Shaping a minibinder for a molybdopterin synthase sulfur carrier

The chemical problem at this site was how to cover a patch of nonpolar side chains and prolines while also accommodating the polar groups of the loops around it. The target was the sulfur carrier subunit of molybdopterin synthase from Chloroflexota, and the binder was a helical protein of 94 residues.

Target sequence: MTTVHVRLYAGLQDMIGARDIDMDLPAGATVARLREQLGQQYPVVQAFLPVLVCAVDEEYVPNEHVLREGDRVALIPPVSGGR

Starting binder: SPSLEELIALAGAFEIIAYLMEVMGDLSEKGIEKLAEELEKDPDLKKKVARKFAKRGNISEEKAEELIDAGVEYIKENPPEEVLKKFKKFFGLP

Structure prediction before any mutation:
Amino acid sequence: MTTVHVRLYAGLQDMIGARDIDMDLPAGATVARLREQLGQQYPVVQAFLPVLVCAVDEEYVPNEHVLREGDRVALIPPVSGGR
Amino acid sequence: SPSLEELIALAGAFEIIAYLMEVMGDLSEKGIEKLAEELEKDPDLKKKVARKFAKRGNISEEKAEELIDAGVEYIKENPPEEVLKKFKKFFGLP
């Protein structure tokens, strides 16, 4: 198991009722798995996850990015001209 | 508190607005209405937008299209000023 620290912002923070959550993921899990598990655990935010961009340790990362123990993950708003 | 159905439709509207902002460089009320109209009548555009958010959200293209459909209906039923305001508030934008 790999534990990551997820920082929640703005509307997501309000919907979940926390600024930070810890998530336990299978070893070798990617950002894609994080999004899936977050939506399963908090169904109220599931539909919003596709709009959010992921950053790990303040760098934008794709869904294929492999998460490591203690990673600081942020789910942040999209930006103009973003991908 | 909004219902789950309303939240799903709002999220679909946010996909549309996010696409407008990210890909088209537009965050205007008229742009929102125009994109929603085009999505309703152009299946290829809808698939293109759906692929972007399916990939980002790690969901099926079918699920992403369902969100877009719900978002189009939300935009048709709500003032575009209100929809844009909700988007900006949700993401902390000015």

All complexes were predicted, and every effect on binding was computed from their interfaces rather than measured. Each step changed the best binder so far, the incumbent, and was compared with it.

The first step was Ile8Val, in the binder's first helix, where isoleucine grazed the target's Ala47. The change was predicted to be harmless but brought no gain, so isoleucine stayed. Valine made the same glancing contact, suggesting that the missing carbon had done little.

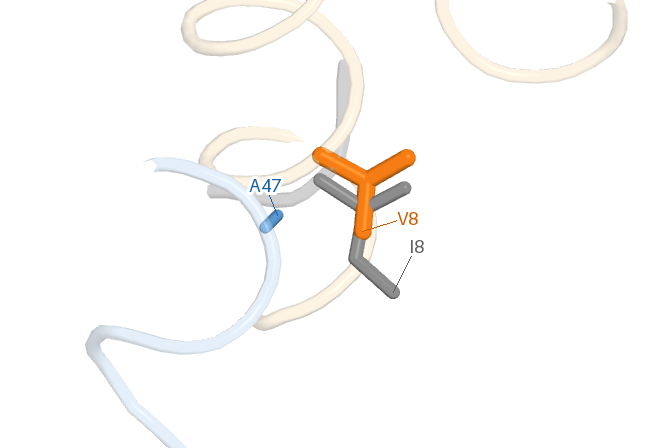
Ile8Val beside target Ala47, with the old side chain gray, the new one orange and target residues blue. These views use one predicted model apiece and draw its polar contacts as dashes; a bond that most other predictions lack is treated as absent in the text.

Next came Arg56Gln, in the third helix. Arginine lay against target Pro50 and Val53 and hydrogen-bonded to the Val51 backbone, while its own backbone bonded to target Arg35 and Asn63. The variant was a poorer predicted binder and was set aside. Glutamine kept those last two bonds but shifted its other bond to the Pro50 backbone and traded Val53 for Leu52. Binder Met21 also lost a bond to target Ser80, which may have contributed.

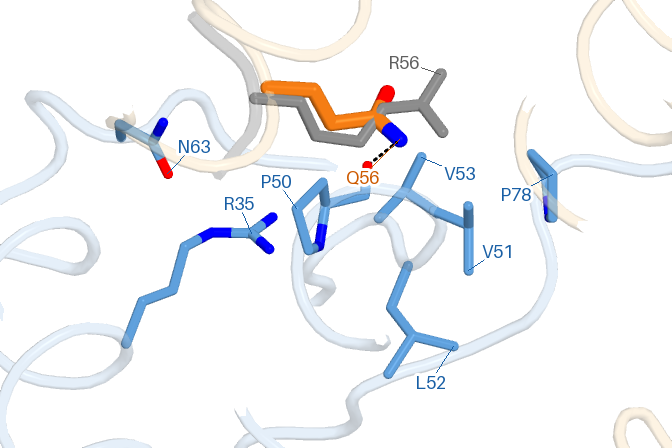
Arg56Gln among target Arg35, Pro50, Val51, Leu52, Val53 and Asn63.

Glu22Ile replaced a first-helix glutamate that rested on target Pro78 and shared a backbone hydrogen bond with Gly81. The calculation disfavored it. Isoleucine retained Pro78, but the bond vanished and the helix lost packing elsewhere, a plausible source of the penalty.

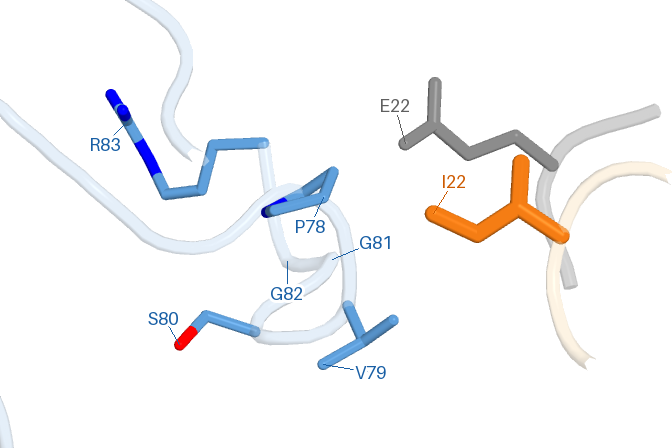
Glu22Ile beside the target's tail, Pro78 to Arg83.

Glu22Lys reversed the charge of that same partner of target Pro78 and Gly81. This was predicted to be harmful, and glutamate remained. Lysine bonded to the backbone of target Gly82 but gave up both original contacts. Both replacements also separated binder Met21 from target Pro78, so glutamate may have helped seat this end of the helix.

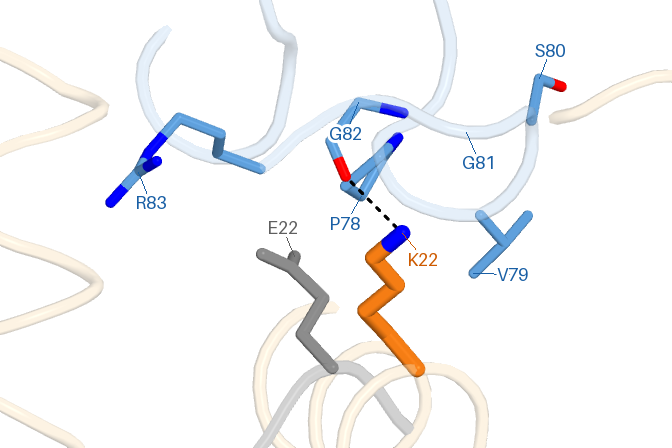
Glu22Lys with target Pro78 to Arg83.

Glu15Ile changed another first-helix glutamate, this one lying against target Val51. The result was a better predicted binder, which became the incumbent. Isoleucine only brushed target Pro50 and Val51, while binder Ala18 reached target Pro78 and some other contacts lapsed. The likely benefit was removing a carboxylate from a nonpolar surface, where a charge is costly to strip of water.

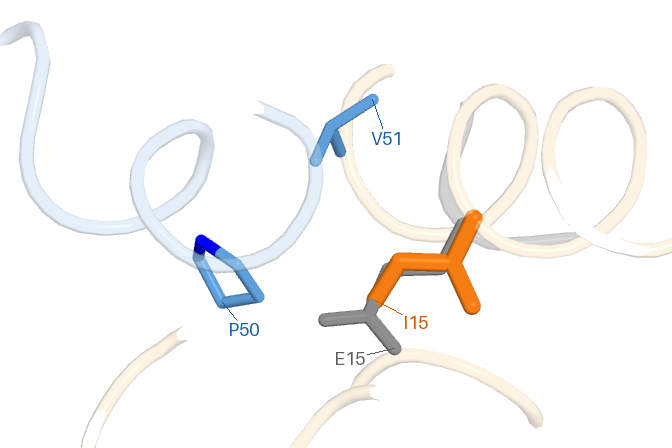
Glu15Ile near target Pro50 and Val51.

Asn58Ala trimmed a binder loop residue that touched target Ala32. The calculation was essentially indifferent, and the incumbent stood. Alanine still met Ala32, so the amide appeared dispensable.

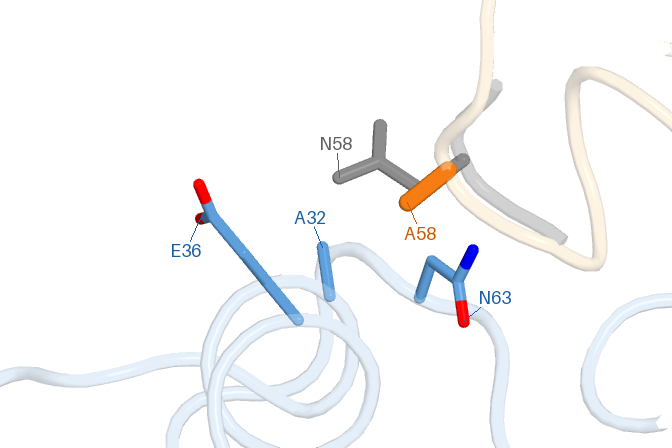
Asn58Ala with target Ala32, Glu36 and Asn63.

The following step paired Leu7Phe with Phe91Tyr. Leucine, in the first helix, leaned on target Phe48; phenylalanine, in the fifth, covered target Val51, Leu52, Pro77 and Pro78. Together the changes were predicted to be neutral, and neither was kept. The new Phe7 added target Met15 and Val44, whereas Tyr91 held only the prolines. A gain might have offset a loss, but the pair could not establish that.

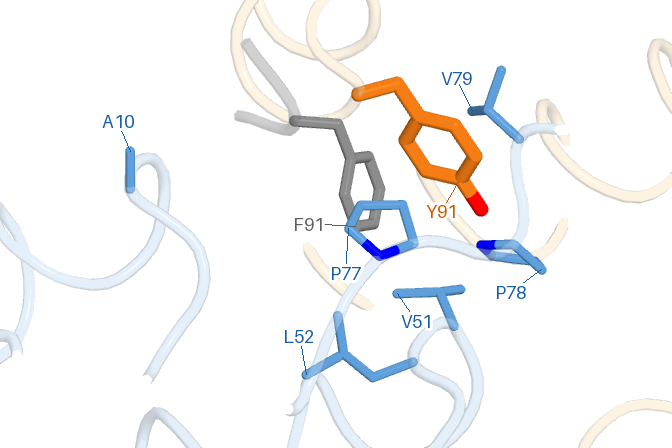
Phe91Tyr among target Val51, Leu52, Pro77 and Pro78.

Phe91Met put a flexible thioether in place of the ring that spanned target Val51, Leu52, Pro77 and Pro78. It was favored by the calculation and carried forward. Methionine kept all those partners except Val51, which binder Phe53 now touched again. A pliable chain perhaps fitted beside the rigid prolines more easily than a flat ring.

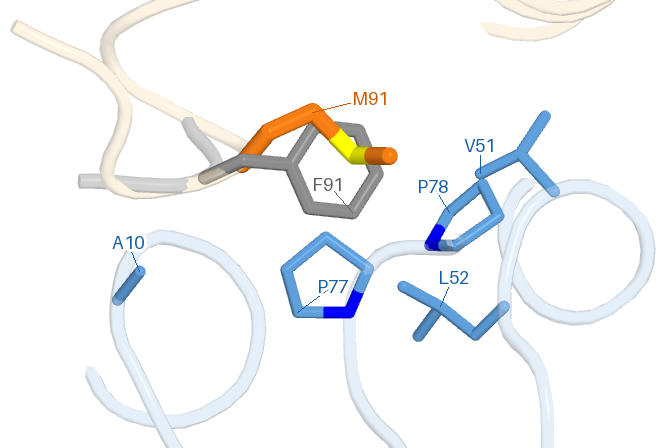
Phe91Met with target Val51, Leu52, Pro77 and Pro78.

Ala11Glu changed a first-helix alanine whose methyl group sat against target Ala47 and Phe48. The variant was a far poorer predicted binder and was dropped. No reliable placement on the target emerged, leaving no new contacts to read. Presumably a longer, charged side chain could not be housed in that nonpolar contact.

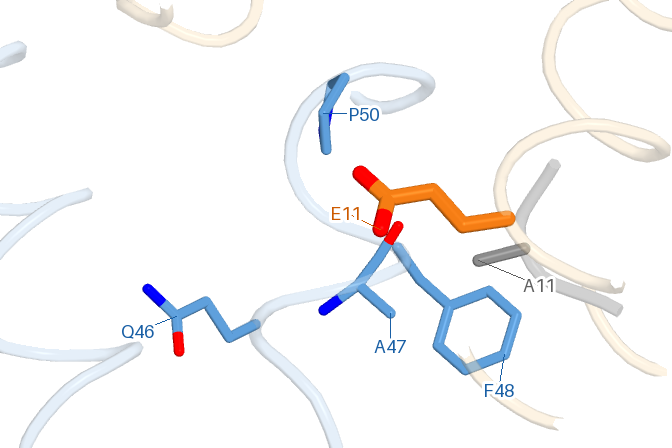
Ala11Glu near target Gln46, Ala47, Phe48 and Pro50.

Arg56Gln and Asn58Ala were then made together. In the incumbent, arginine contacted target Pro50, Leu52 and Val53 and retained its original hydrogen bonds, while asparagine touched target Ala32. The pair was predicted to be helpful, and both changes entered the incumbent. Gln56 preserved the backbone bonds to target Arg35 and Asn63, bonded to the Pro50 backbone and lay against Val53. Ala58 touched target Asn63 as well as Ala32, and binder Phe90 gained target Leu12 and Val51. Neither change had helped alone in earlier designs, so the benefit may have depended on their combination or on the intervening changes.

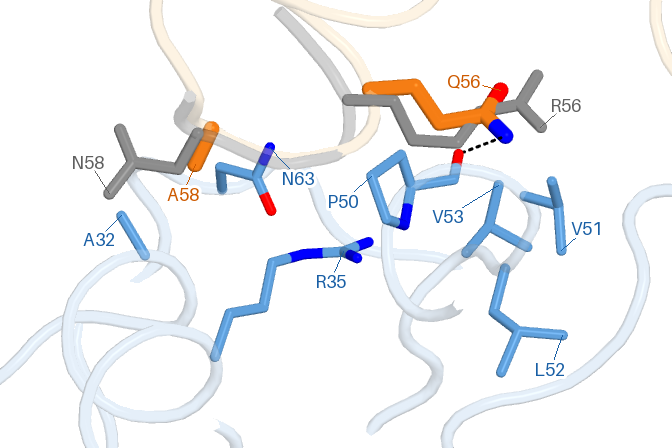
Arg56Gln and Asn58Ala among target Ala32, Arg35, Pro50, Val53 and Asn63.

Ile15Ala shortened the side chain that skimmed target Pro50 and Val51. Predicted binding hardly moved, and isoleucine was retained. Alanine just reached Val51. This supported the idea that the earlier gain came from losing glutamate more than from adding isoleucine's bulk.

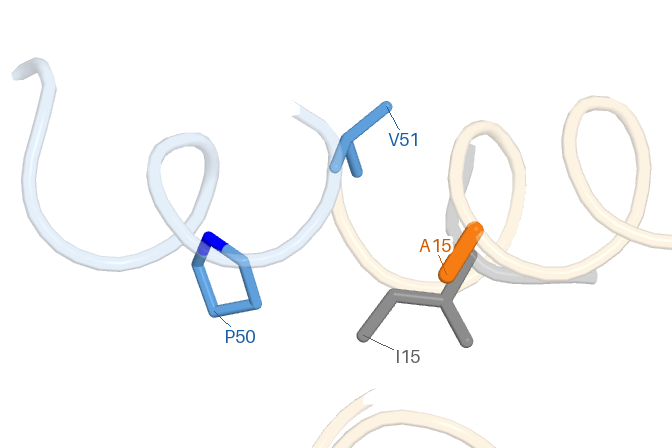
Ile15Ala beside target Pro50 and Val51.

Ala58Gln lengthened the loop residue resting on target Ala32 and Asn63. The calculation strongly disfavored it, so alanine stayed. Glutamine kept both contacts and even added a hydrogen bond to Asn63, but binder Leu7 and Phe90 lost nonpolar contacts. Making room for it may have shifted the binder at the expense of packing elsewhere.

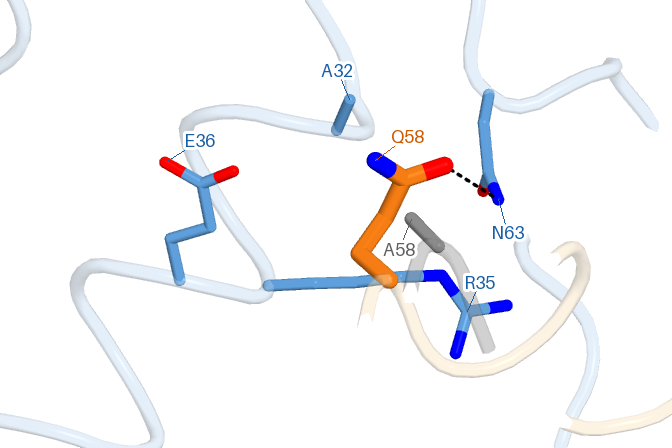
Ala58Gln with target Ala32, Arg35, Glu36 and Asn63.

Ile8Tyr placed an aromatic ring where isoleucine had only marginal contact with target Ala47. It was predicted to be harmless, with no advantage to carry forward. Tyrosine's contact was equally marginal, as would be expected for a position at the rim of the interface.

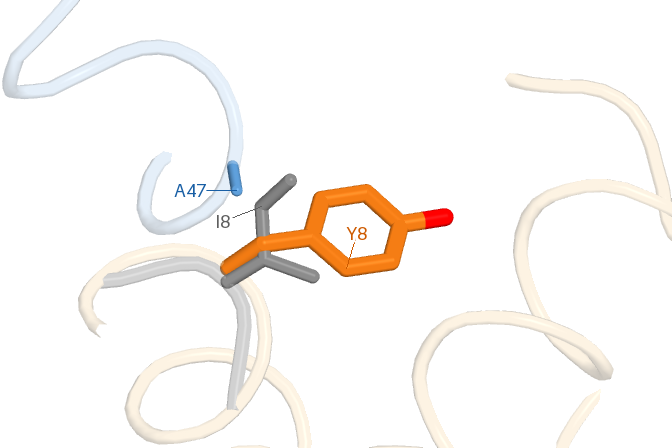
Ile8Tyr next to target Ala47.

Leu7Phe was made on its own, replacing a leucine that by then touched target Val44 and Phe48. This gave a poorer predicted binder, and leucine was kept. The ring held both partners and added Met15, while binder Phe90 lost target Val51. The contacts did not clearly explain the decline.

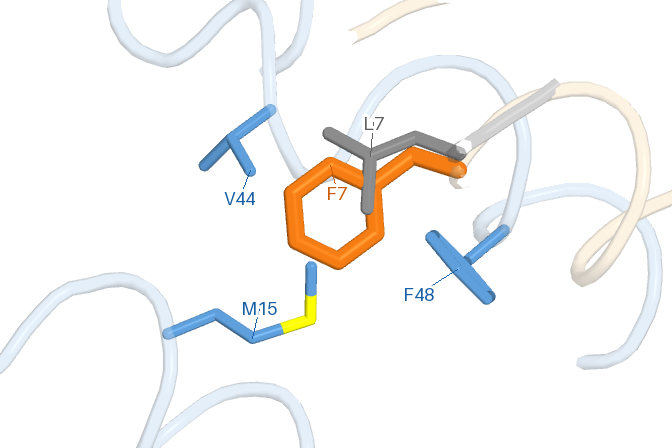
Leu7Phe among target Met15, Val44 and Phe48.

Gln56Asn removed one methylene from the residue that lay on target Val53 and bonded to Arg35, Pro50 and Asn63. It was predicted to be very harmful and was discarded. Asparagine preserved the hydrogen bonds but rested on Pro50 instead of Val53, and binder Leu7, Ala58 and Phe90 each lost packing. The shorter chain may have maintained its bonding only by pulling the binder out of position.

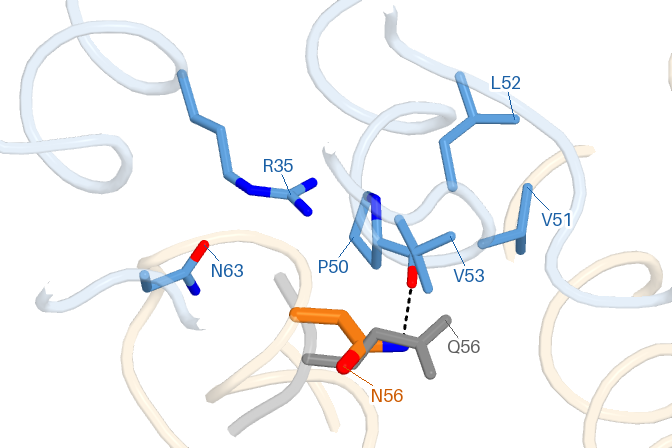
Gln56Asn with target Arg35, Pro50, Val53 and Asn63.

Ala58Phe added a ring to the methyl group that met target Ala32 and Asn63. It was heavily disfavored by the calculation and was not adopted. The complex could not be modelled with confidence; taken with the glutamine result, this suggested limited room beside the loop.

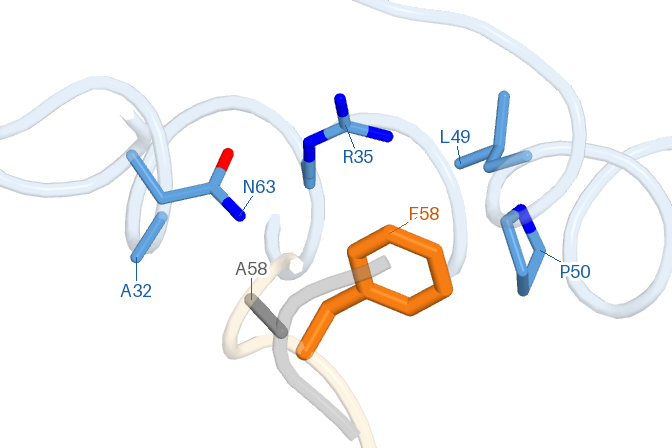
Ala58Phe laid onto the earlier design's pose, near target Ala32, Arg35, Leu49, Pro50 and Asn63.

The best design overall carried Glu15Ile, Arg56Gln, Asn58Ala and Phe91Met. It was a far better predicted binder than the start, with a confidently modelled interface.

Final binder: SPSLEELIALAGAFIIIAYLMEVMGDLSEKGIEKLAEELEKDPDLKKKVARKFAKQGAISEEKAEELIDAGVEYIKENPPEEVLKKFKKFMGLP

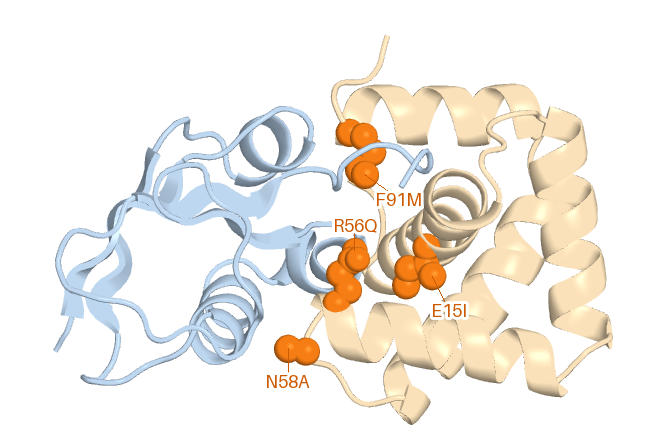
The final complex, with the target pale blue, the binder pale orange and side chains that differ from the start as orange spheres.

What the predictions favored for this target was a nonpolar face supported by backbone hydrogen bonds. Binder Leu7, Leu10, Ala11 and Phe14 gathered around target Phe48. Binder Phe90, never varied, bonded to the backbone of target Gly11 and spread over the neighboring hydrophobic residues, while methionine suited binder position 91 better than phenylalanine. The backbone of binder Lys55 and Gln56 held target Asn63, with Gln56 also engaging target Arg35 and Pro50.

On the binder, the calculations preferred an uncharged residue at 15, glutamate over isoleucine or lysine at 22, and glutamine at 56 when paired with alanine at 58. Position 8 tolerated both smaller and larger side chains. The things to avoid were phenylalanine alone at 7 and, above all, glutamate at 11, the shorter amide at 56 and a long or bulky side chain at 58, even one that offered an extra hydrogen bond.